# Editing a nanobody against the bacterial RNA-binding protein COOX1_0157

Target sequence: MPYDRLKRAKRIVIGTNQTLKALQEKSPVEVYVAKDADRHVVARVVALCEQKQVSLVWVDSMKQLGKACGIDVGAAAAAIIEENST

Starting nanobody, numbered sequentially along the chain: EVQLVESGGGVVQPGGSLRLSCAASGFTSRIMASYWYRQAAGIERELIASIFRSGRTLYVDSVKGRFTISRDNSENTMYLQMNSLRAEDTGLYYCASAVLVPGPGIELTRYWGQGTLVTVSS

Co-folded model of the target and the binder:
């Protein structure tokens, strides 16, 4: 169920650095972090979600998160920038 | 901007076949992946097949071995070949494409077609 919203989103960013940038510069709707990601890699994403009160969803794996984003590789983090209005 | 138009839907008997098409226009050179989704009445859209720019494909278990996603050499049209159709395959079928937004990093925008109806009935 956590992947349904992400799979239908209009605009997303993928990767830890792009998610951090979105948290700093945009108003992400929801952030996703993979449970099997290196905690050092995602620590700043998690902290910034808490600080800015952005919804954070932990998901089962980097492989599944990458798949849900529509890419052929795993992702440690991703964010919805814009929902699909239609 | 990318526009997608589906076609090829119709009524077919169980065990039959249909071939869906999805024609893309606009800035198609930035398409990184394309997809087929289906939506049965009262249910949310389900991703059923993916084809990546690399040519790699993925399928959900319920269609694996029966459906084939493919793309022509121009990459402006993709197809879903549906064989051994079942009543549970009835629904509205949407194509979608993930398009890379210009700039640093990976940011994707998804564009959607309007859907084409497939009815599998005896």

All structures and binding outcomes here are computed predictions, not lab measurements.

## CDR1 and CDR2, with edits in CDR3

Q: How does the Tyr35→Lys candidate stack up against the starting design?

A: Behind it in predicted binding. The binder's Tyr35, in CDR1, rests against Gly70 in a target loop, and with lysine the complex cannot be modelled reliably. Glycine leaves its backbone exposed, which probably suits a flat ring better than a flexible, charged chain.

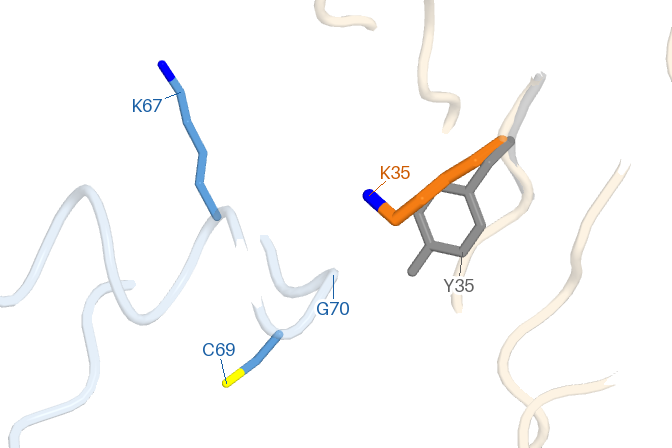
Tyr35→Lys overlaid on the earlier pose, with the old side chain gray, the new one orange, and target residues Lys67, Cys69 and Gly70 blue. In every panel, a dashed line is a polar contact in that particular model; some don't hold up in repeat predictions, and the text doesn't count them.

Q: Does Ser54→His + Glu107→Thr improve binding?

A: No, predicted binding gets worse. Ser54 in CDR2 hydrogen-bonds to the target's Asp72, while Glu107 in CDR3 lies against target Arg11 and Val13 and forms salt bridges with Arg11 and Lys26. The candidate has no dependable placement. Threonine cannot supply the negative charge, though the bulkier histidine may also contribute.

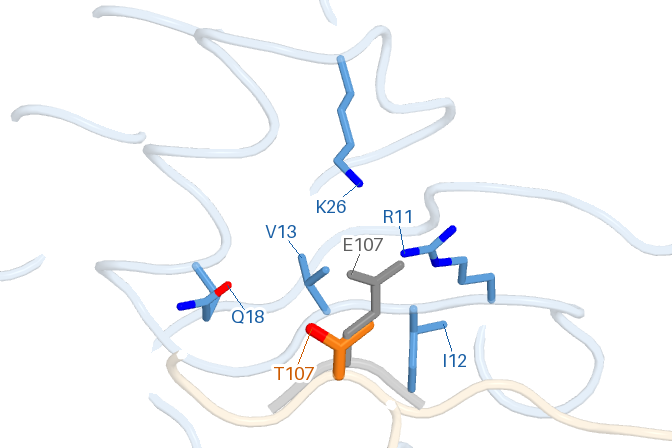
Glu107→Thr beside target Arg11, Val13 and Lys26.

Q: Does binding survive Arg56→Ser + Leu108→Asp intact?

A: No, it is predicted to weaken. Arg56 in CDR2 pairs with target Asp72. Leu108 in CDR3 bonds backbone to backbone with target Ile12 and leans on Ile14. The new contacts are uncertain, but serine gives up a salt bridge and aspartate brings charge to a greasy patch, so either could hurt.

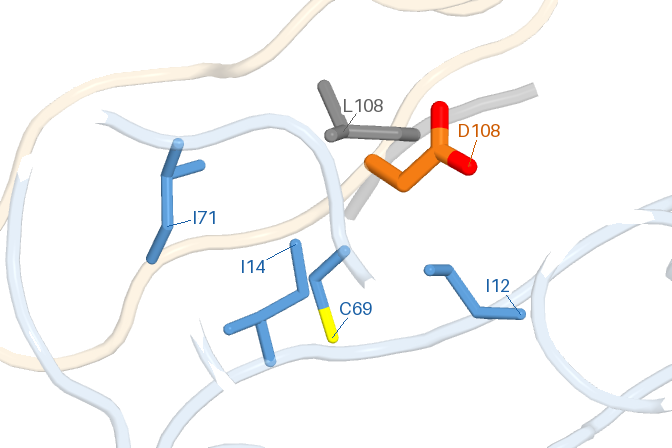
Leu108→Asp among target Ile12, Ile14, Cys69 and Ile71.

## CDR3 along the target's strand

Q: Would Arg110→Tyr make the binder better?

A: Probably not; the prediction looks worse. The binder's Arg110 hydrogen-bonds to the target backbone at Leu6, Lys7, Ala9, Ala68 and Cys69, and its own backbone pairs with that of target Lys10. Tyrosine yields no trustworthy complex. Its hydroxyl probably cannot replace arginine's fan of hydrogen-bond donors.

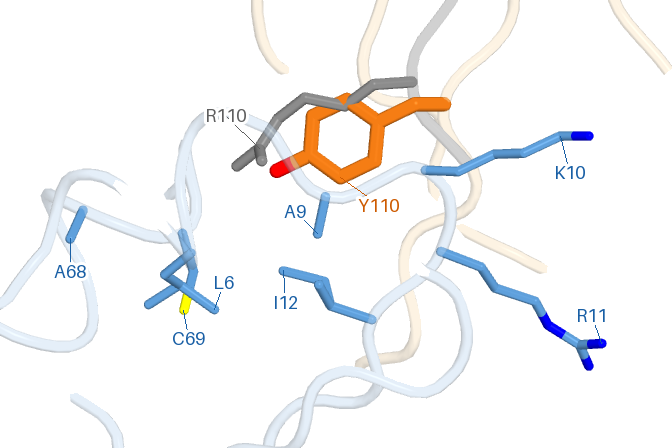
Arg110→Tyr near target Leu6, Ala9, Lys10, Ala68 and Cys69.

Q: Glu107→Tyr: good idea or bad idea for binding?

A: Bad idea; computed binding drops. A neutral ring cannot keep glutamate's salt bridges to target Arg11 and Lys26, and no clear binding arrangement emerges. Because this edit comes alone, it suggests that extra surface is a poor trade for charge here.

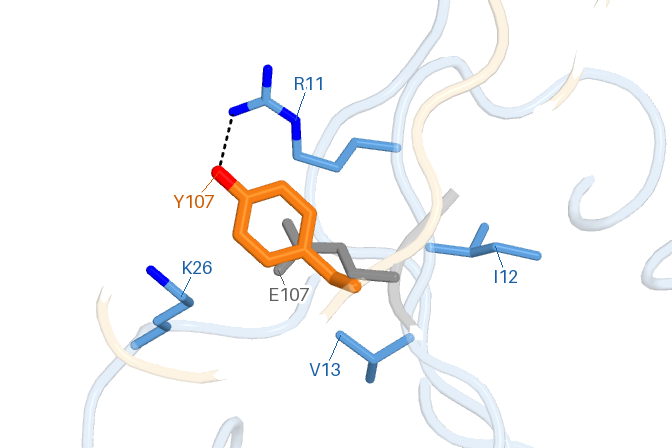
Glu107→Tyr beside target Arg11, Val13 and Lys26.

Q: Does Arg56→Tyr + Glu107→Tyr gain or lose affinity?

A: It loses predicted affinity, and the starting design remains the running best. Both edits remove charged partners, for target Asp72 and for target Arg11 and Lys26 respectively, and the candidate's placement is uncertain. Glu107→Tyr already hurts alone, so this says little about position 56.

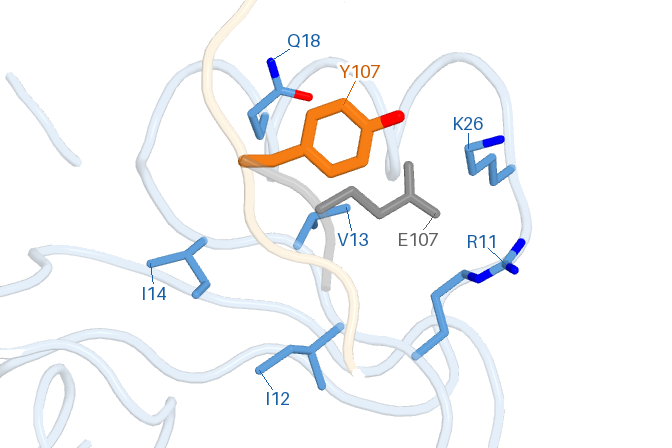
Glu107→Tyr with target Arg11, Val13, Gln18 and Lys26.

## CDR3 and the target's basic side chains

Q: How does Arg53→Lys + Pro104→Asp stack up against the running best?

A: Far ahead in predicted binding, and both edits carry forward. Position 53 in CDR2 has no consistent target contact before or after. In CDR3, the backbone of Pro104 hydrogen-bonds to target Gln18, whereas Asp104 only brushes Gln18 and Lys21 on that helix. The binder's Arg56 also loses its salt bridge to target Asp72.

These contacts do not explain the gain. An acid near Lys21 may help, as may freeing the loop from proline, but neither edit is tested alone.

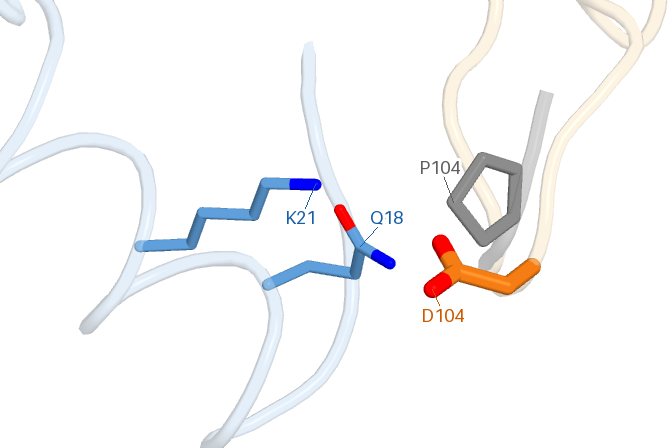
Pro104→Asp next to target Gln18 and Lys21.

Q: Does Glu107→Asp improve binding to the target?

A: No, it makes modelled binding much worse. Glutamate reaches target Arg11, Val13 and Lys26, while aspartate holds no lasting contact. The binder's framework residues Tyr37 and Leu47 also let go of target Lys7. The charge is unchanged but the chain is one carbon shorter, so reach appears to matter too.

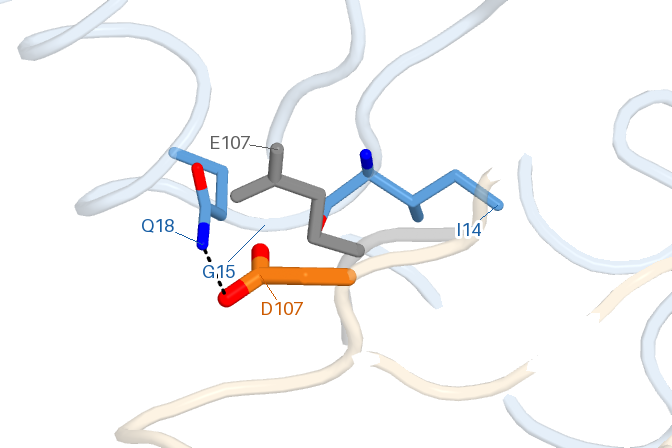
Glu107→Asp, with the old binder overlaid on the new pose, near target Ile14, Gly15 and Gln18.

Q: Does binding survive Thr109→Glu intact?

A: Yes, it is predicted to stay about level, and the running best keeps threonine. Thr109 in CDR3 only grazes target Lys10 and Arg11. Glutamate settles against Lys10 and forms salt bridges with both. Those bridges may only just repay the cost of drawing the charges away from water.

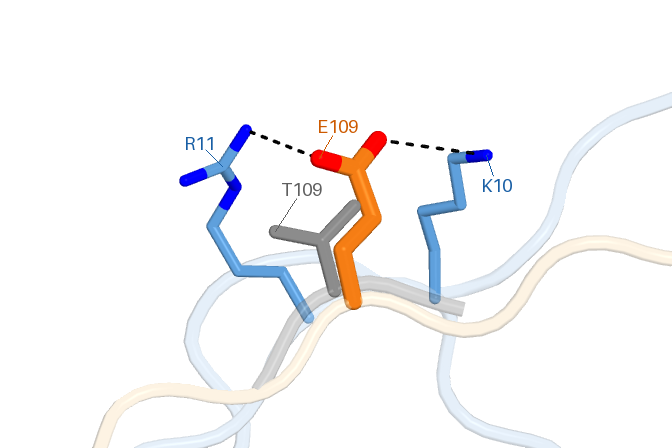
Thr109→Glu beside target Lys10 and Arg11.

## CDR1 and CDR3 against the target's backbone

Q: Would Ala33→His + Gly105→Thr make the binder better?

A: Probably not; the prediction is far worse. Ala33 in CDR1 sits against target Gly70, and Gly105 in CDR3 lightly meets target Gln18. The candidate cannot be placed with confidence. Histidine may crowd the target loop, or threonine may restrict a bend that glycine allows.

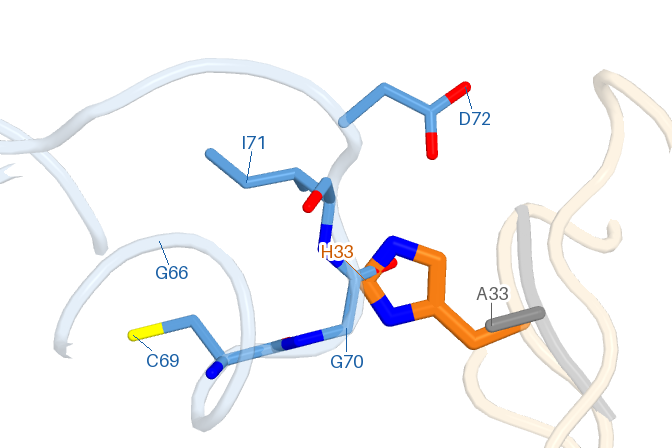
Ala33→His overlaid on the earlier pose, near target Gly70, Ile71 and Asp72.

Q: Arg110→Gln: good idea or bad idea?

A: Bad idea; expected binding falls sharply. Arginine bonds to the target backbone around both Leu6 and Ala68, and glutamine gives no reliable complex. Glutamine can donate hydrogen bonds, but it is shorter and neutral, so polarity alone seems insufficient.

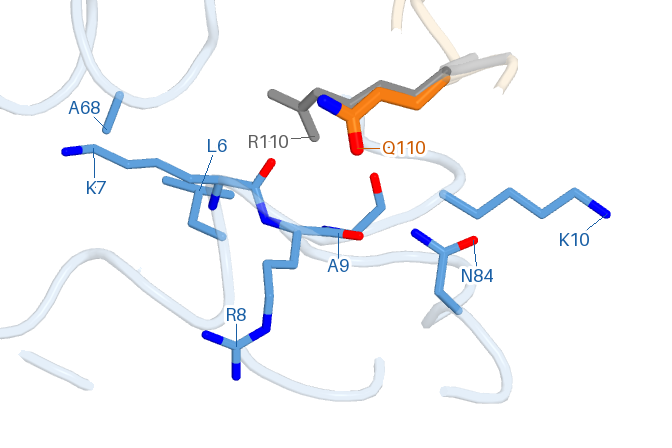
Arg110→Gln overlaid on the earlier pose, near target Leu6, Lys7, Ala9 and Ala68.

Q: Does Ile106→Leu + Arg110→Tyr gain or lose affinity?

A: It loses a great deal of predicted affinity. Ile106 in CDR3 meets target Ile14 through both a backbone hydrogen bond and close packing. Whether leucine preserves this is unclear, since the new arrangement is uncertain. Losing Arg110's bonds to the target backbone is a likely cause, as the tyrosine edit also hurts alone.

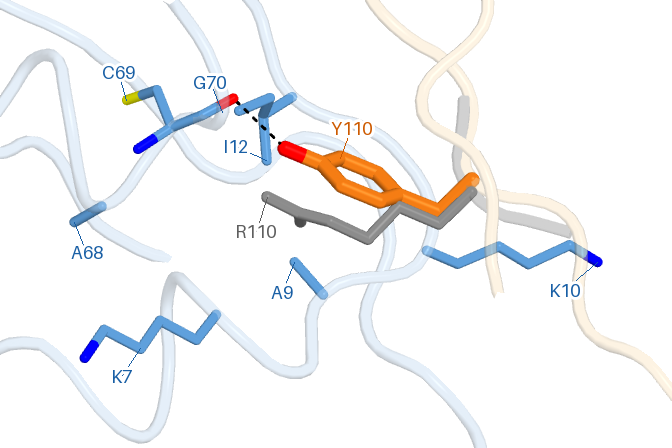
Arg110→Tyr among target Lys7, Ala9, Ala68 and Cys69.

Q: How does Ala33→Thr compare with the running best?

A: It comes out ahead in predicted binding and is carried forward. Where alanine simply touches target Gly70, threonine hydrogen-bonds to its backbone. Elsewhere, the binder's Glu44 gains packing against target Arg8, and its Arg56 regains the salt bridge with target Asp72. A compact side chain with a hydroxyl seems to suit this exposed backbone.

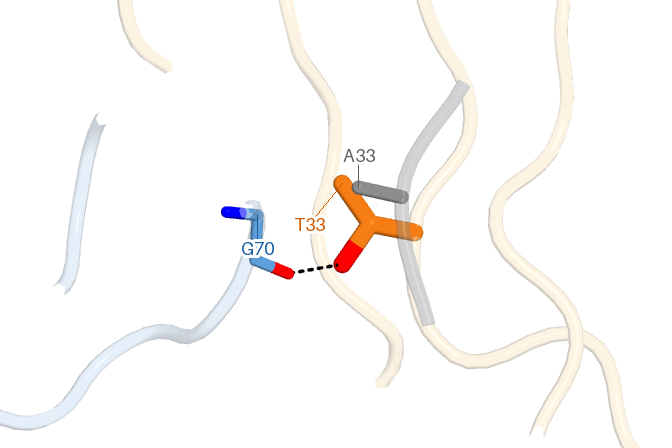
Ala33→Thr next to target Gly70.

## The CDR3 flanks and the aromatic contacts

Q: Does Asp104→Tyr + Thr109→Tyr improve binding?

A: No, computed binding is much worse. In the running best, Asp104 now forms a salt bridge with target Lys21, and Thr109 rests on target Lys10. The candidate finds no convincing fit. The lost charge, the added bulk or both could be responsible.

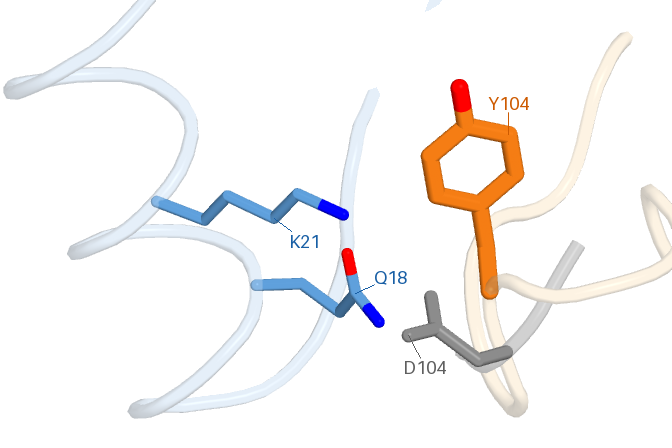
Asp104→Tyr beside target Gln18 and Lys21.

Q: Does binding come through Tyr35→Pro + Phe52→Thr intact?

A: No, it weakens greatly in the prediction. The binder's Tyr35 covers target Gly70, and Phe52 in CDR2 lies across target Gly70, Ile71 and Asp72. Without these rings, the binder's position is unresolved. Smaller side chains probably leave the loop uncovered, and proline may also distort the nanobody's backbone.

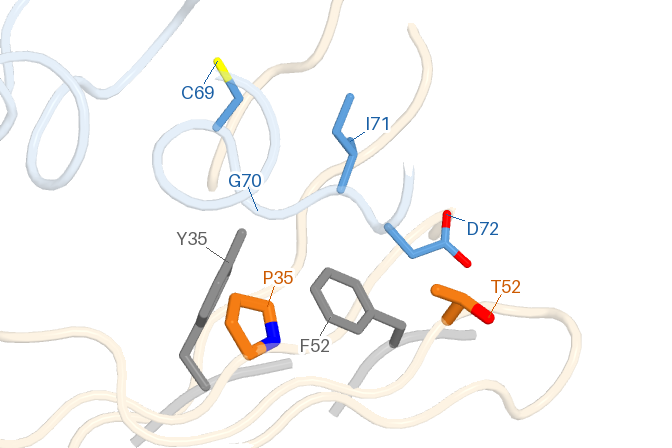
Tyr35→Pro + Phe52→Thr near target Cys69, Gly70, Ile71 and Asp72.

Q: Would Gly105→Glu + Tyr111→Ala make the binder better?

A: Probably not; modelled binding looks far worse. These CDR3 residues only skim target Gln18 and Lys10 respectively, and the candidate gives no dependable structure, so contacts do not explain the loss. Either residue may help shape the loop.

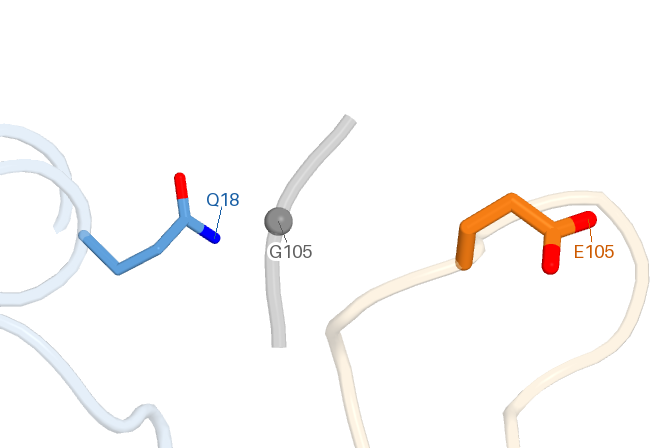
Gly105→Glu overlaid on the earlier pose, near target Gln18.

Q: Arg110→Asp + Tyr111→Trp: good idea or bad idea?

A: Bad idea; predicted binding drops steeply. Tyr111 makes only glancing contact with target Lys10, whereas Arg110 bonds extensively to the target backbone. The new contacts cannot be trusted, but a short acid would likely repel the carbonyl oxygens that suit arginine. Tryptophan's share is unknown.

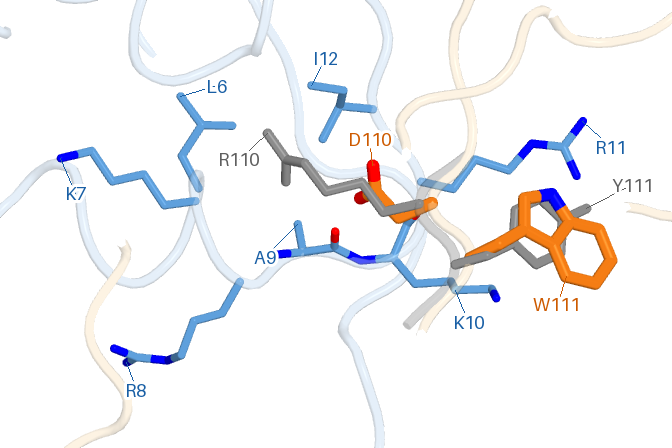
Arg110→Asp + Tyr111→Trp overlaid on the earlier pose, along target Leu6 through Ile12.

Q: Does Val101→Ile + Thr109→Leu gain or lose affinity?

A: It is predicted to lose heavily. Locally, little changes in CDR3: position 101 still grazes target Arg11, and position 109 still rests on target Lys10. Elsewhere, the binder's Tyr35 loses contact with target Gly70, and its Arg110 loses a backbone hydrogen bond to Lys10. The larger side chains may shift how the binder sits.

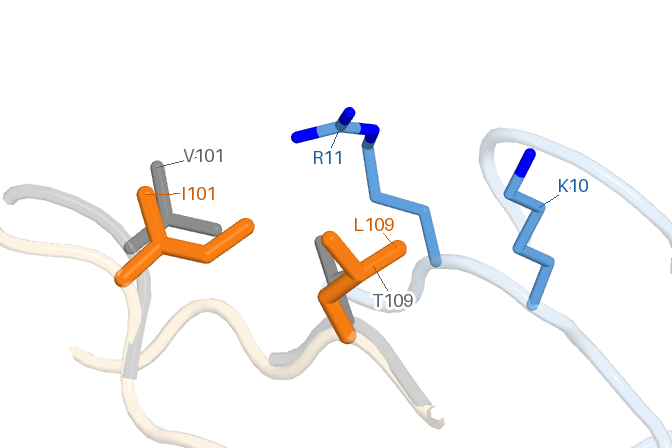
Val101→Ile + Thr109→Leu beside target Lys10 and Arg11.

## The whole interface

The best design overall carries Ala33→Thr + Arg53→Lys + Pro104→Asp. Its predicted binding is far better than that of the starting design, with moderate confidence in the modelled interface.

Final sequence: EVQLVESGGGVVQPGGSLRLSCAASGFTSRIMTSYWYRQAAGIERELIASIFKSGRTLYVDSVKGRFTISRDNSENTMYLQMNSLRAEDTGLYYCASAVLVPGDGIELTRYWGQGTLVTVSS

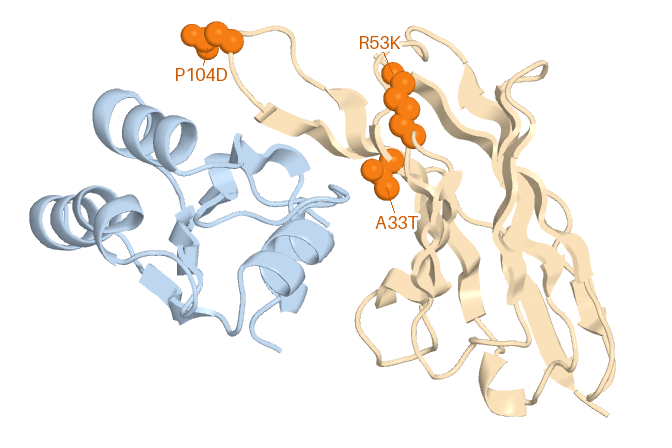
The final complex, with the target pale blue, the binder pale orange, and side chains that differ from the start as orange spheres.

The predictions favor a CDR3 that pairs backbone to backbone with the target's strand, with hydrophobic Ile106 and Leu108 against target Ile14. The clearest side-chain preferences are arginine at 110, to bond to the target backbone, and glutamate at 107, to reach target Arg11 and Lys26. Aspartate at 104 complements target Lys21, though its benefit cannot be separated from Arg53→Lys.

Around the target's Gly70 loop, they favor a small hydrogen-bonding threonine at binder position 33 and aromatic rings at 35 and probably 52. The binder's Arg56 pairs with target Asp72, although a candidate can improve while losing that bridge. Framework residues Tyr37, Glu44, Leu47 and Trp112 meet target Lys7 or Arg8 but remain untested.

The predictions argue against replacing Arg110, shortening or neutralizing Glu107, and removing those rings. Paired edits also suggest caution about replacing Gly105 or putting bulky hydrophobic residues at 109, where even a glutamate that adds salt bridges brings no predicted gain.